The target is an orphan protein from Psychromonas, or possibly one domain of it: MKLSLEEHINMVLFQADLLNTCCVANEAHDEYQLIAEHLNSYIVCNDHTICEDMLEDILHMSLSLDDDELLSDYVSQTEFERVINDLKEHLITNFPK

The starting binder is an antibody Fv: VH: QVQLVQSGAEVKKPGSSVKVSCKASGGTIRIYVISWVRQAPGQGLEWMGWIFHLLGTTNYAQKFQGRVIITADESSNTAYMELNSLKSEDTAVYYCAKPRTGSGGSNVGIPSDGFDIWGQGTMVTVSS VL: DIVLTQTPLSLPVSLGDQASISCRSSQSLVTFRGDNRLHWYLQKPGQSPKLLIYKASNRDSGVPDRFSGSGSGTDFTLKISRVEAEDLGVYFCSQNLHVKRETFGAGTKLELK

The predicted pose of the binder on its target:
Amino acid sequence: MKLSLEEHINMVLFQADLLNTCCVANEAHDEYQLIAEHLNSYIVCNDHTICEDMLEDILHMSLSLDDDELLSDYVSQTEFERVINDLKEHLITNFPK
Amino acid sequence: QVQLVQSGAEVKKPGSSVKVSCKASGGTIRIYVISWVRQAPGQGLEWMGWIFHLLGTTNYAQKFQGRVIITADESSNTAYMELNSLKSEDTAVYYCAKPRTGSGGSNVGIPSDGFDIWGQGTMVTVSS
Amino acid sequence: DIVLTQTPLSLPVSLGDQASISCRSSQSLVTFRGDNRLHWYLQKPGQSPKLLIYKASNRDSGVPDRFSGSGSGTDFTLKISRVEAEDLGVYFCSQNLHVKRETFGAGTKLELK
């Protein structure tokens, strides 16, 4: 069965668990569903191209962070870059232009 | 090139509401954050809120929470800002703006690079 | 809330002068990826604001190279190397560190002596 782009995005976010929710161990496959929906909408409208500024901004728009919280309090640079690369790889492999 | 054209000046009484429109041409407002900023006479710029129709999200400045409603209508390519329970201190020019695009090759207007296109402004005067 | 403090509030100049405007933030404006989410706008009399500098140091398309932005973290500067008559007006810094919220500095009026 062919997964949708949103399902691929959710798989990447679910496995990365950027916010340390333990979603994999708890089998909480919908933990990142809203973020995956927002990323899917962005990526489709951006001609299936991912911009790193956009991922950071969409994470900020989608998360319920307090005004004084920083994304860097929860996500390492290395993990962020890995998520970007994983998303790009899923796009190239499964949704070629 | 994208342009934003706003509705005309309005004179309102205290306690009433105003709804300002912001019509886009040369692009679709669905893919841009549309920000609303006001400027009282002789004063600085004050951010009110924005809408991102693509994601179905809105954000309002704390000061305006409960009084402002920002909406968008994709079919007319128009964003709206409604401000309720008007007071004399709401007398201002109201602007809509869209983000600069093109950074990293993106067509979607998230405001990472600030706002490069502004409407012409709509004067709203609140007087008894 | 993040507060932006601009100095000076009024900057009288002669044409051809250098001008320097400061914007200080109550907290760091550096994003997760290392960008400074500080932007500069010019509002000429009777006009809408115009974007000049985005992300502290990048000129918007069509902005003359006599405009430059610098700074990082909490302390930012806009410089005009040789002021021309078309540069007169009010300069605002703004921040959108979290993109969900935006604030503006109070403005710096660049005016003739």
């Amino acid at each position: 069965m062919k997964l949708s782009l949103e399902e691929h995005i959710n798989m990447v976010l679910f496995q990365a668990d950027l916010l340390n929710t333990c979603c994999v161990a708890n089998e909480a496959h919908d933990e990142y569903q809203l973020i995956a929906e927002h990323l899917n909408s962005y990526i489709v409208c951006n001609d299936h191209t991912i911009c790193e500024d956009m991922l950071e901004d969409i994470l900020h728009m989608s998360l319920s962070l307090d005004d004084d919280e920083l994304l860097s309090d929860y996500v390492s640079q290395t993990e962020f870059e890995r998520v970007i690369n994983d998303l790009k790889e899923h796009l190239i492999t499964n949704f070629p232009k | 090139q994208v342009q934003l054209v706003q509705s005309g000046a309005e004179v309102k009484k205290p306690g009433s509401s105003v709804k300002v429109s912001c019509k886009a041409s040369g692009g679709t407002i669905r893919i841009y954050v549309i920000s609303w900023v006001r400027q009282a006479p002789g004063q600085g710029l004050e951010w009110m809120g924005w809408i991102f129709h693509l994601l179905g999200t809105t954000n309002y400045a704390q000061k305006f929470q409960g009084r402002v409603i920002i909406t968008a209508d994709e079919s007319s390519n128009t964003a709206y800002m409604e401000l309720n329970s008007l007071k004399s201190e709401d007398t201002a020019v109201y602007y809509c703006a869209k983000p600069r695009t093109g950074s990293g090759g993106s067509n979607v207007g998230i405001p990472s690079d600030g706002f490069d296109i502004w409407g012409q402004g709509t004067m709203v005067t609140v007087s008894s | 809330d993040i507060v932006l403090t601009q100095t000076p509030l009024s900057l009288p100049v002669s044409l051809g002068d250098q001008a320097s405007i400061s914007c200080r933030s109550s907290q760091s404006l550096v994003t997760f990826r290392g960008d400074n989410r500080l932007h500069w706008y010019l509002q000429k009399p009777g006009q809408s604001p115009k974007l000049l500098i985005y992300k502290a140091s990048n000129r918007d398309s069509g902005v003359p190279d006599r405009f430059s932005g610098s700074g990082s973290g909490t302390d930012f500067t806009l410089k005009i190397s040789r002021v021309e008559a078309e540069d007169l007006g009010v300069y605002f810094c703004s921040q959108n560190l979290h993109v969900k919220r935006e604030t503006f500095g109070a403005g710096t009026k660049l005016e003739l002596k």

Binder residues carry the prefix HC for heavy chain or LC for light chain, and unprefixed residues belong to the target. Numbering is sequential along each chain.

Let's look at the site. The HC loops lie against a helical face bearing H38, Y42, C45 and M61. LC CDR1 meets an acidic stretch, E52, D53, E56 and D57, and reaches into a pocket lined by L71, V75 and F80. LC CDR3 sits by H60 and the loop around D67. All structures and effects on binding here are computed, and none has been tested experimentally. Each trial modifies the working design, the best one so far.

## Trial 1

We begin with HC N107F, HC S112T and LC L97F, which leave predicted binding about the same. In HC CDR3, the new phenylalanine keeps the backbone hydrogen bond to N46 and rests against N46 and D47, while the threonine preserves the bond to D57 and touches D53. LC F97 reaches L70, but HC I110 loses I58. The added contact brings no net benefit, so we keep the starting design.

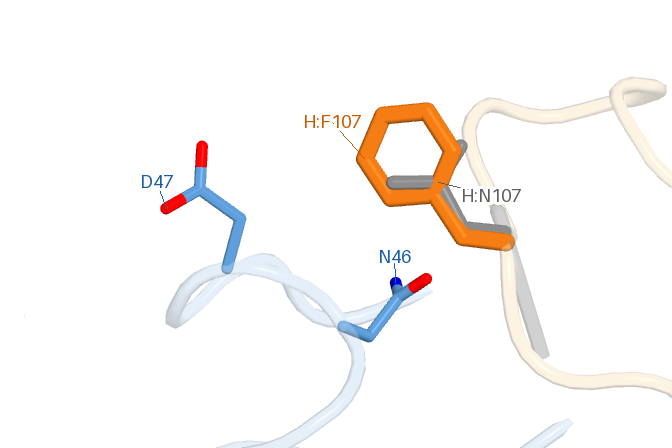
HC N107F beside N46 and D47, with the old side chain gray, the new one orange and target residues blue. Only one of the repeated predictions is pictured each time, with dashes for its possible hydrogen bonds; the description keeps to bonds found in a majority of the models.

## Trial 2

With LC F32L, LC D35N and LC H98Q, the antibody is predicted to bind better. LC D35 held a negative charge close to D53. Asparagine is similar in size but neutral, and hydrogen-bonds to D53 instead. That relief of repulsion is a plausible explanation, though the substitutions arrive together. LC L32 reaches the same pocket residues as phenylalanine did, and LC Q98 keeps the bond to the D67 backbone while giving up packing against H60. This becomes the working design.

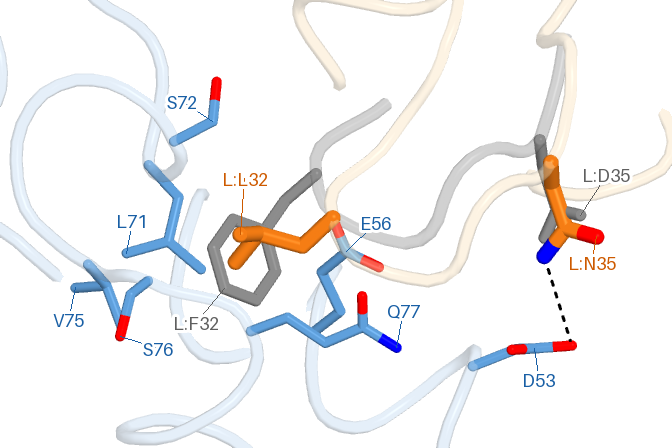
LC F32L and LC D35N, with D53, E56, L71 and V75.

## Trial 3

Next come HC R30K, HC L54V and HC L55W, and they are predicted to weaken binding. The tryptophan in HC CDR2 extends from H38 to I58, M61 and S62. Its neighbor, shortened to valine, now only grazes S41 and C45, and HC K30 loses the arginine's faint touch on C45. Perhaps the looser fit there outweighs the tryptophan's reach. We keep none of them.

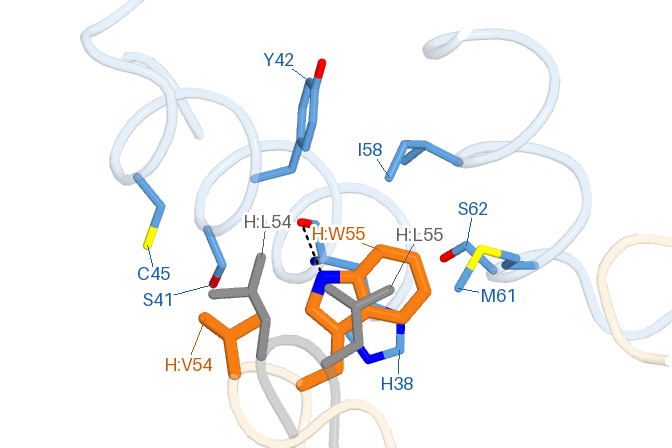
HC L55W and HC L54V, with H38, S41, C45, I58 and M61.

## Trial 4

HC I110L, LC T31S and LC K100H give what is expected to be a stronger binder. LC K100 was only brushing L65. Histidine, whose ring can both pack and hydrogen-bond, settles against H60 and L65 and bonds to H60 and the D66 backbone. In HC CDR3, leucine keeps M54 and trades D57 and I58 for Y42 and D53. LC S31, like the threonine, scarcely meets E56. The histidine looks the likeliest contributor, and all three are carried forward.

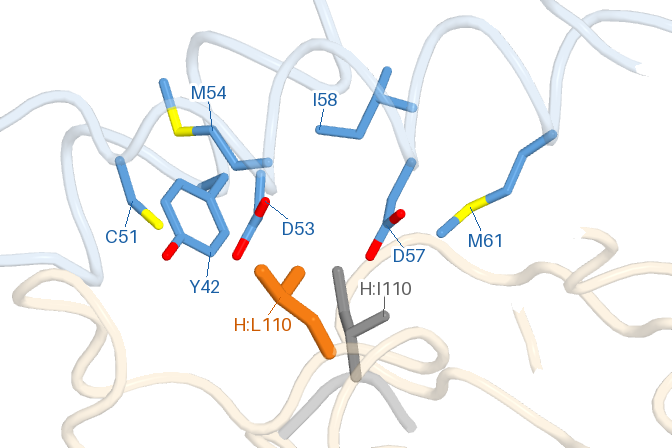
HC I110L, with Y42, D53, M54, D57 and I58.

## Trial 5

Now consider HC I31L, HC L55V and HC T57V. This variant is predicted to bind worse. HC L31 still lies against C45, and HC V57 improves contact with M61. But HC L55 had come to span H38, I58 and M61, and valine reaches only H38, where it adds a backbone hydrogen bond. It may be too short to cover that hydrophobic patch. The working design stands.

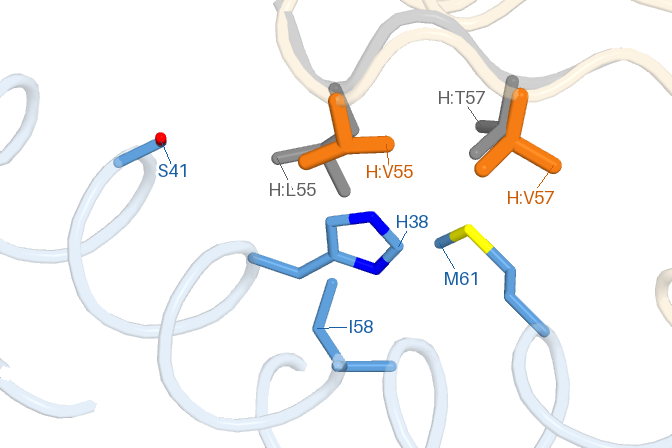
HC L55V and HC T57V, with H38, I58 and M61.

## Trial 6

Predicted binding is essentially unchanged by HC L54I, LC L32F and LC K55L. Isoleucine keeps the contact with C45, and the restored phenylalanine matches leucine's contacts in the pocket, so either seems to fit. LC L55, in CDR2, gives up the lysine's salt bridge to D53. That bridge may be dispensable, unless the other changes mask its loss. Nothing is adopted.

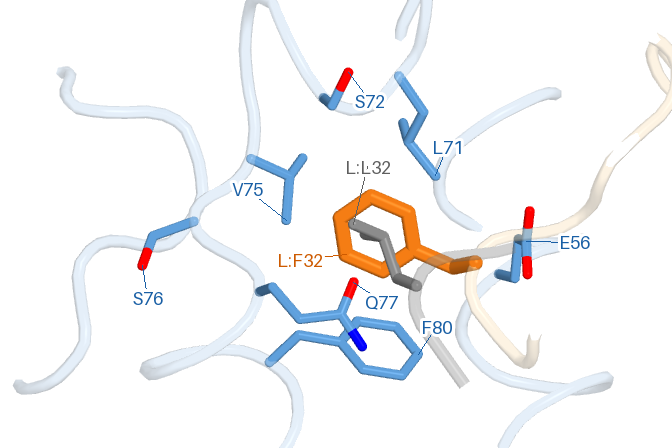
LC L32F, with E56, L71, V75, Q77 and F80.

## Trial 7

The combination of HC S106G, LC Q27N and LC L32V is expected to be a weaker binder. Valine still touches L71 and F80, but loses V75 and Q77, including the backbone bond to Q77, which suggests an underfilled pocket. Glycine removes the serine's hydrogen bond to Y42 and its contact with C51, and LC N27 falls short of L70. Any of these losses could contribute, and we set the variant aside.

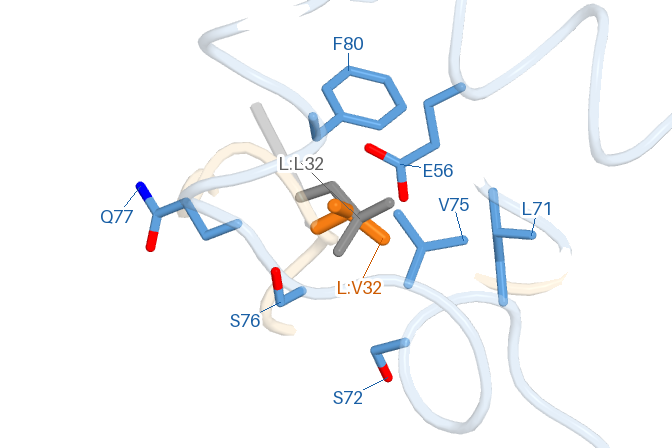
LC L32V, with L71, V75, Q77 and F80.

## Trial 8

Here we have HC F52R, LC S31K and LC Q98A, and the result is predicted to bind far worse. The model finds no reliable placement for this antibody, so we can reason only from the old contacts. HC F52 lay against M61, a greasy partner for a charged arginine. LC Q98 bonded to the backbone of D67 and E69, which an alanine side chain cannot do. LC S31 had only slight contact with E56. We keep the working design.

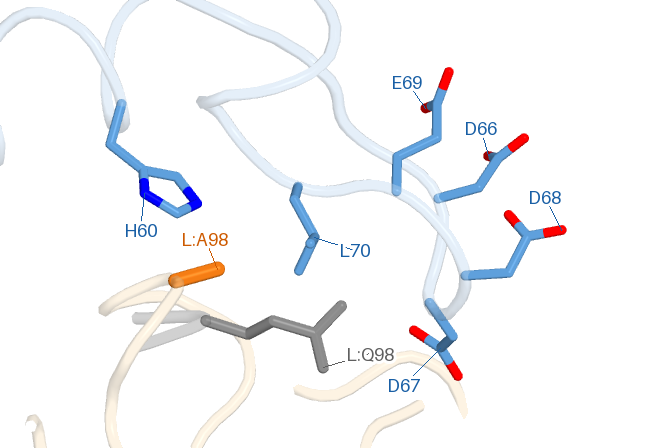
LC Q98A laid onto the earlier design's pose, near D67, E69 and L70.

## Trial 9

HC G102P, LC R33S and LC V99I are predicted to strengthen binding. LC R33 had a salt bridge to E52, which seems valuable on an acidic surface. Yet the small serine fits closely, hydrogen-bonding to D53, E56 and the backbone of E52 and D53. LC I99 keeps H60 and adds D57. HC 102 has no lasting target contact either way, though proline may stiffen CDR3, where HC V108 gains a backbone bond to Y42 as HC S106 lets go of that residue. We adopt all three without being able to divide the credit.

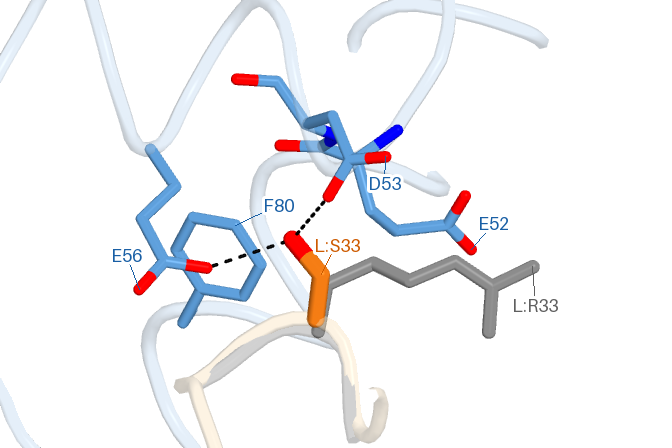
LC R33S, with E52, D53 and E56.

## Trial 10

Introduce HC V108Y, HC L110I and LC L32P, and we expect a much weaker binder. Proline has no backbone NH to donate, and LC 32 loses its backbone bonds to E56 and Q77 along with part of its pocket contact. HC Y108 makes backbone bonds to Y42 and N46 but loses valine's packing on Y42, C45 and N46, while HC I110 loses M54. Both chains appear to lose their grip, and the variant is dropped.

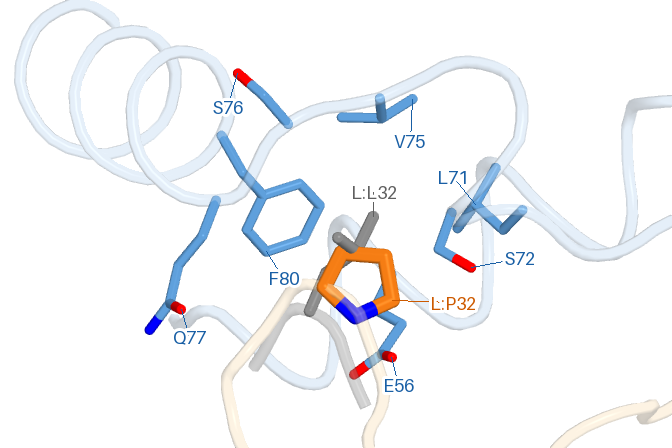
LC L32P, with E56, L71, V75, Q77 and F80.

## Trial 11

After HC R30K, LC R37L and LC L97V, the antibody is predicted to bind worse. LC R37, in CDR1, forms salt bridges with D53, E56 and D57, and leucine makes no lasting contact at all. Leaving that acidic cluster without its positive partner is the probable cost. The other changes look minor: LC V97 settles against L70, and HC K30 loses a marginal touch on C45. The working design stays.

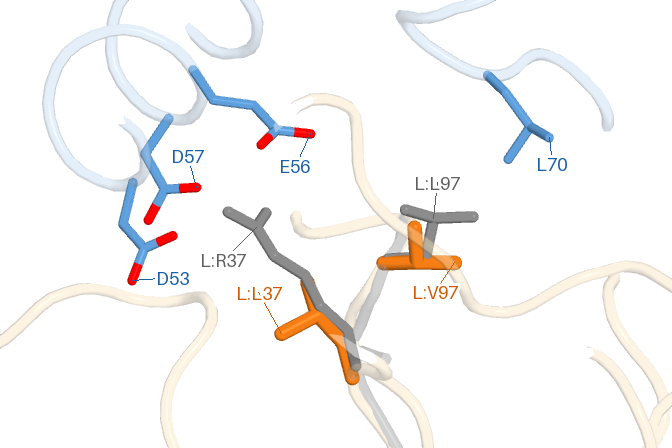
LC R37L and LC L97V, with D53, E56, D57 and L70.

## Trial 12

LC L32W, LC N35R and LC L97M are predicted to weaken binding sharply. The contacts don't readily explain a drop this large. Tryptophan touches the same pocket residues, arginine turns the hydrogen bond to D53 into a salt bridge, and methionine remains peripheral. Crowding in LC CDR1 is one possibility, since LC W32 loses the backbone bond to Q77, LC S31 shifts from E56 to D53, and LC S33 loses its bond to the E52 backbone. None is kept.

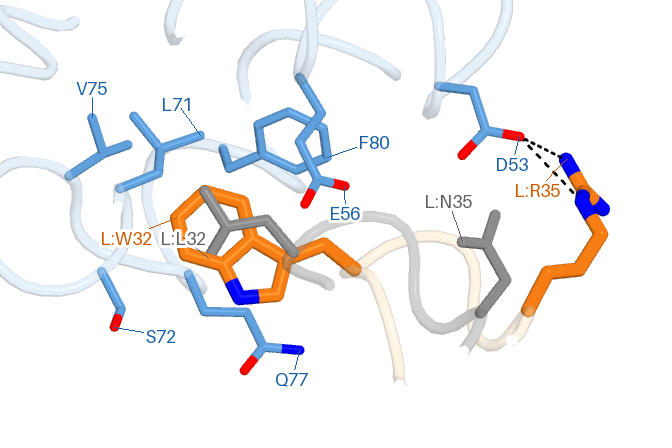
LC L32W and LC N35R, with D53, E56, Q77 and F80.

## Trial 13

We turn to HC P111N, LC S33A and LC R101Y, a set expected to make a far weaker binder. Alanine keeps the packing and the backbone bond to E56, but lacks the hydroxyl that bonded to E52, D53 and E56. LC Y101 touches D67 without the arginine's salt bridge. In HC CDR3, asparagine loses proline's contact with M61 and hardly reaches D57. Each substitution removes something, so none can be singled out, and we discard them.

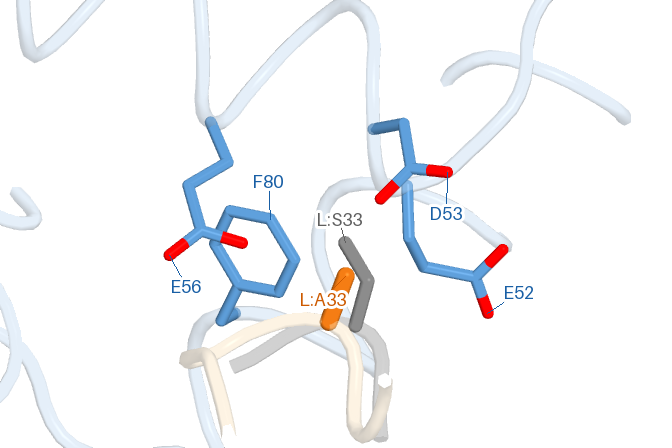
LC S33A, with E52, D53 and E56.

## Trial 14

This variant carries HC T57K, LC Q98V and LC H100M, and it is predicted to bind worse. The lysine gains a hydrogen bond to the M61 backbone. In LC CDR3, however, valine loses glutamine's bonds to the backbone of D67 and E69, and methionine rests on H60 without histidine's bonds to H60 and D66. The exposed backbone of this target loop seems to need polar partners. The working design is unchanged.

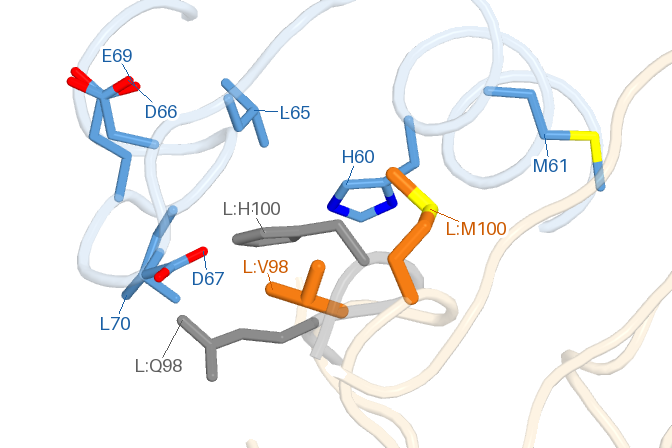
LC Q98V and LC H100M, with H60, D66, D67 and E69.

## Trial 15

A far weaker binder is expected from LC L97P, LC Q98E and LC I99F. Glutamate has nearly the shape of glutamine, but cannot donate hydrogen bonds and brings negative charge to an acidic loop. The bonds to D67 and E69 disappear. LC F99 keeps H60 but loses D57, and LC P97 makes no lasting contact and may distort CDR3, where LC H100 loses its bond to H60. We leave these behind.

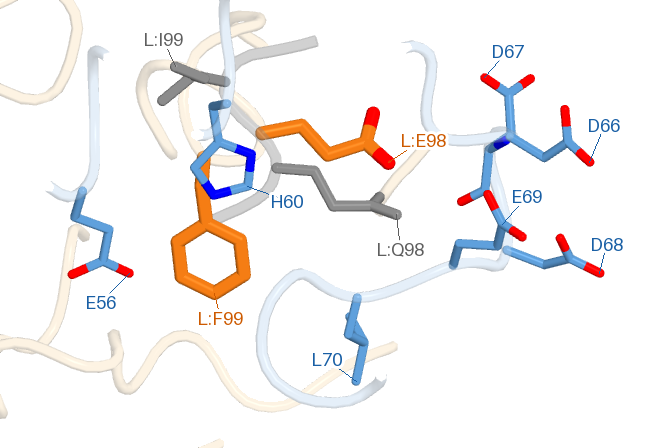
LC Q98E and LC I99F, with H60, D67, E69 and L70.

## Trial 16

With HC N107Y, LC L32K and LC H100L, the design is predicted to bind much worse. Tyrosine adds packing against N46 and D47. Lysine keeps most pocket contacts and even bonds to Q77 and the V75 backbone, but placing a charge among L71, V75 and F80 is probably costly. LC L100 loses the histidine's hydrogen bonds and merely skims H60 and L63. The variant is not adopted.

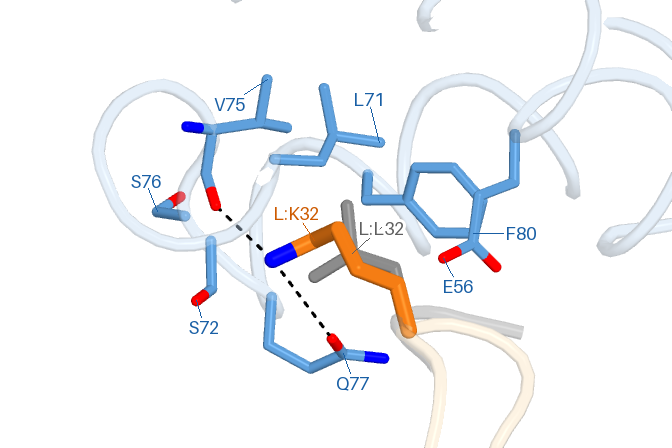
LC L32K, with L71, V75, Q77 and F80.

## Trial 17

HC P102S, HC N107P and LC H100T are predicted to weaken binding. The HC CDR3 positions have little target contact before or after, so any effect there is probably through loop shape. Threonine is polar but apparently too short to replace histidine: it only grazes H60 and loses L65 and D66. We retain the working design.

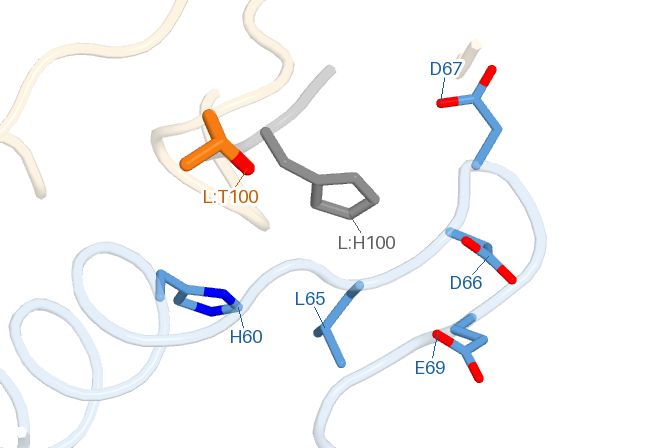
LC H100T, with H60, L65 and D66.

The best design overall comes from trial 9 and is predicted to bind far better than the start. It carries HC G102P and I110L, plus LC T31S, F32L, R33S, D35N, H98Q, V99I and K100H.

Its sequence is: VH: QVQLVQSGAEVKKPGSSVKVSCKASGGTIRIYVISWVRQAPGQGLEWMGWIFHLLGTTNYAQKFQGRVIITADESSNTAYMELNSLKSEDTAVYYCAKPRTPSGGSNVGLPSDGFDIWGQGTMVTVSS VL: DIVLTQTPLSLPVSLGDQASISCRSSQSLVSLSGNNRLHWYLQKPGQSPKLLIYKASNRDSGVPDRFSGSGSGTDFTLKISRVEAEDLGVYFCSQNLQIHRETFGAGTKLELK

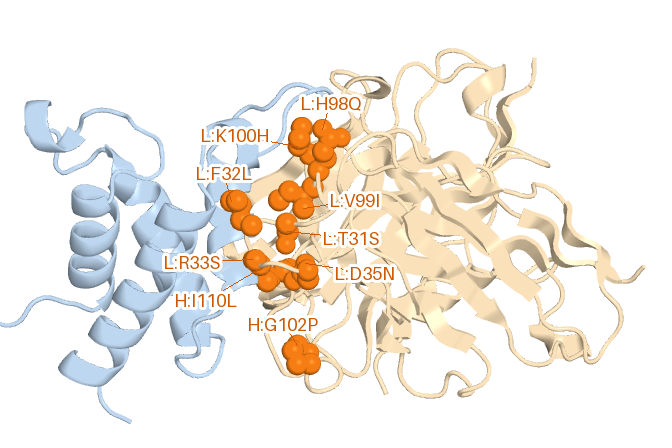
The final complex, with the target pale blue, the binder pale orange and side chains that differ from the start as orange spheres.

So what does this target want? Because the substitutions come in groups, preferences at single positions are inferences. At the acidic stretch from E52 to D57, the predictions favor a small hydroxyl at LC 33, a neutral amide at LC 35 and arginine at LC 37. They argue against an acid at LC 35, but extra positive charge is no guarantee of improvement. The pocket beside L71, V75 and F80 suits leucine or phenylalanine at LC 32, while valine, proline, tryptophan and lysine all appear in variants predicted to be weaker.

Along H60 and the D67 loop, the predictions favor glutamine at LC 98, isoleucine at LC 99, histidine at LC 100 and arginine at LC 101. Avoid an acid at LC 98, or side chains at LC 98 and LC 100 that cannot make their hydrogen bonds. On the helical face, they favor keeping the hydrophobic cover of HC F52, L54, L55, V108, L110 and P111. Throughout, the models prefer a side chain that fits its place to one that simply adds bulk.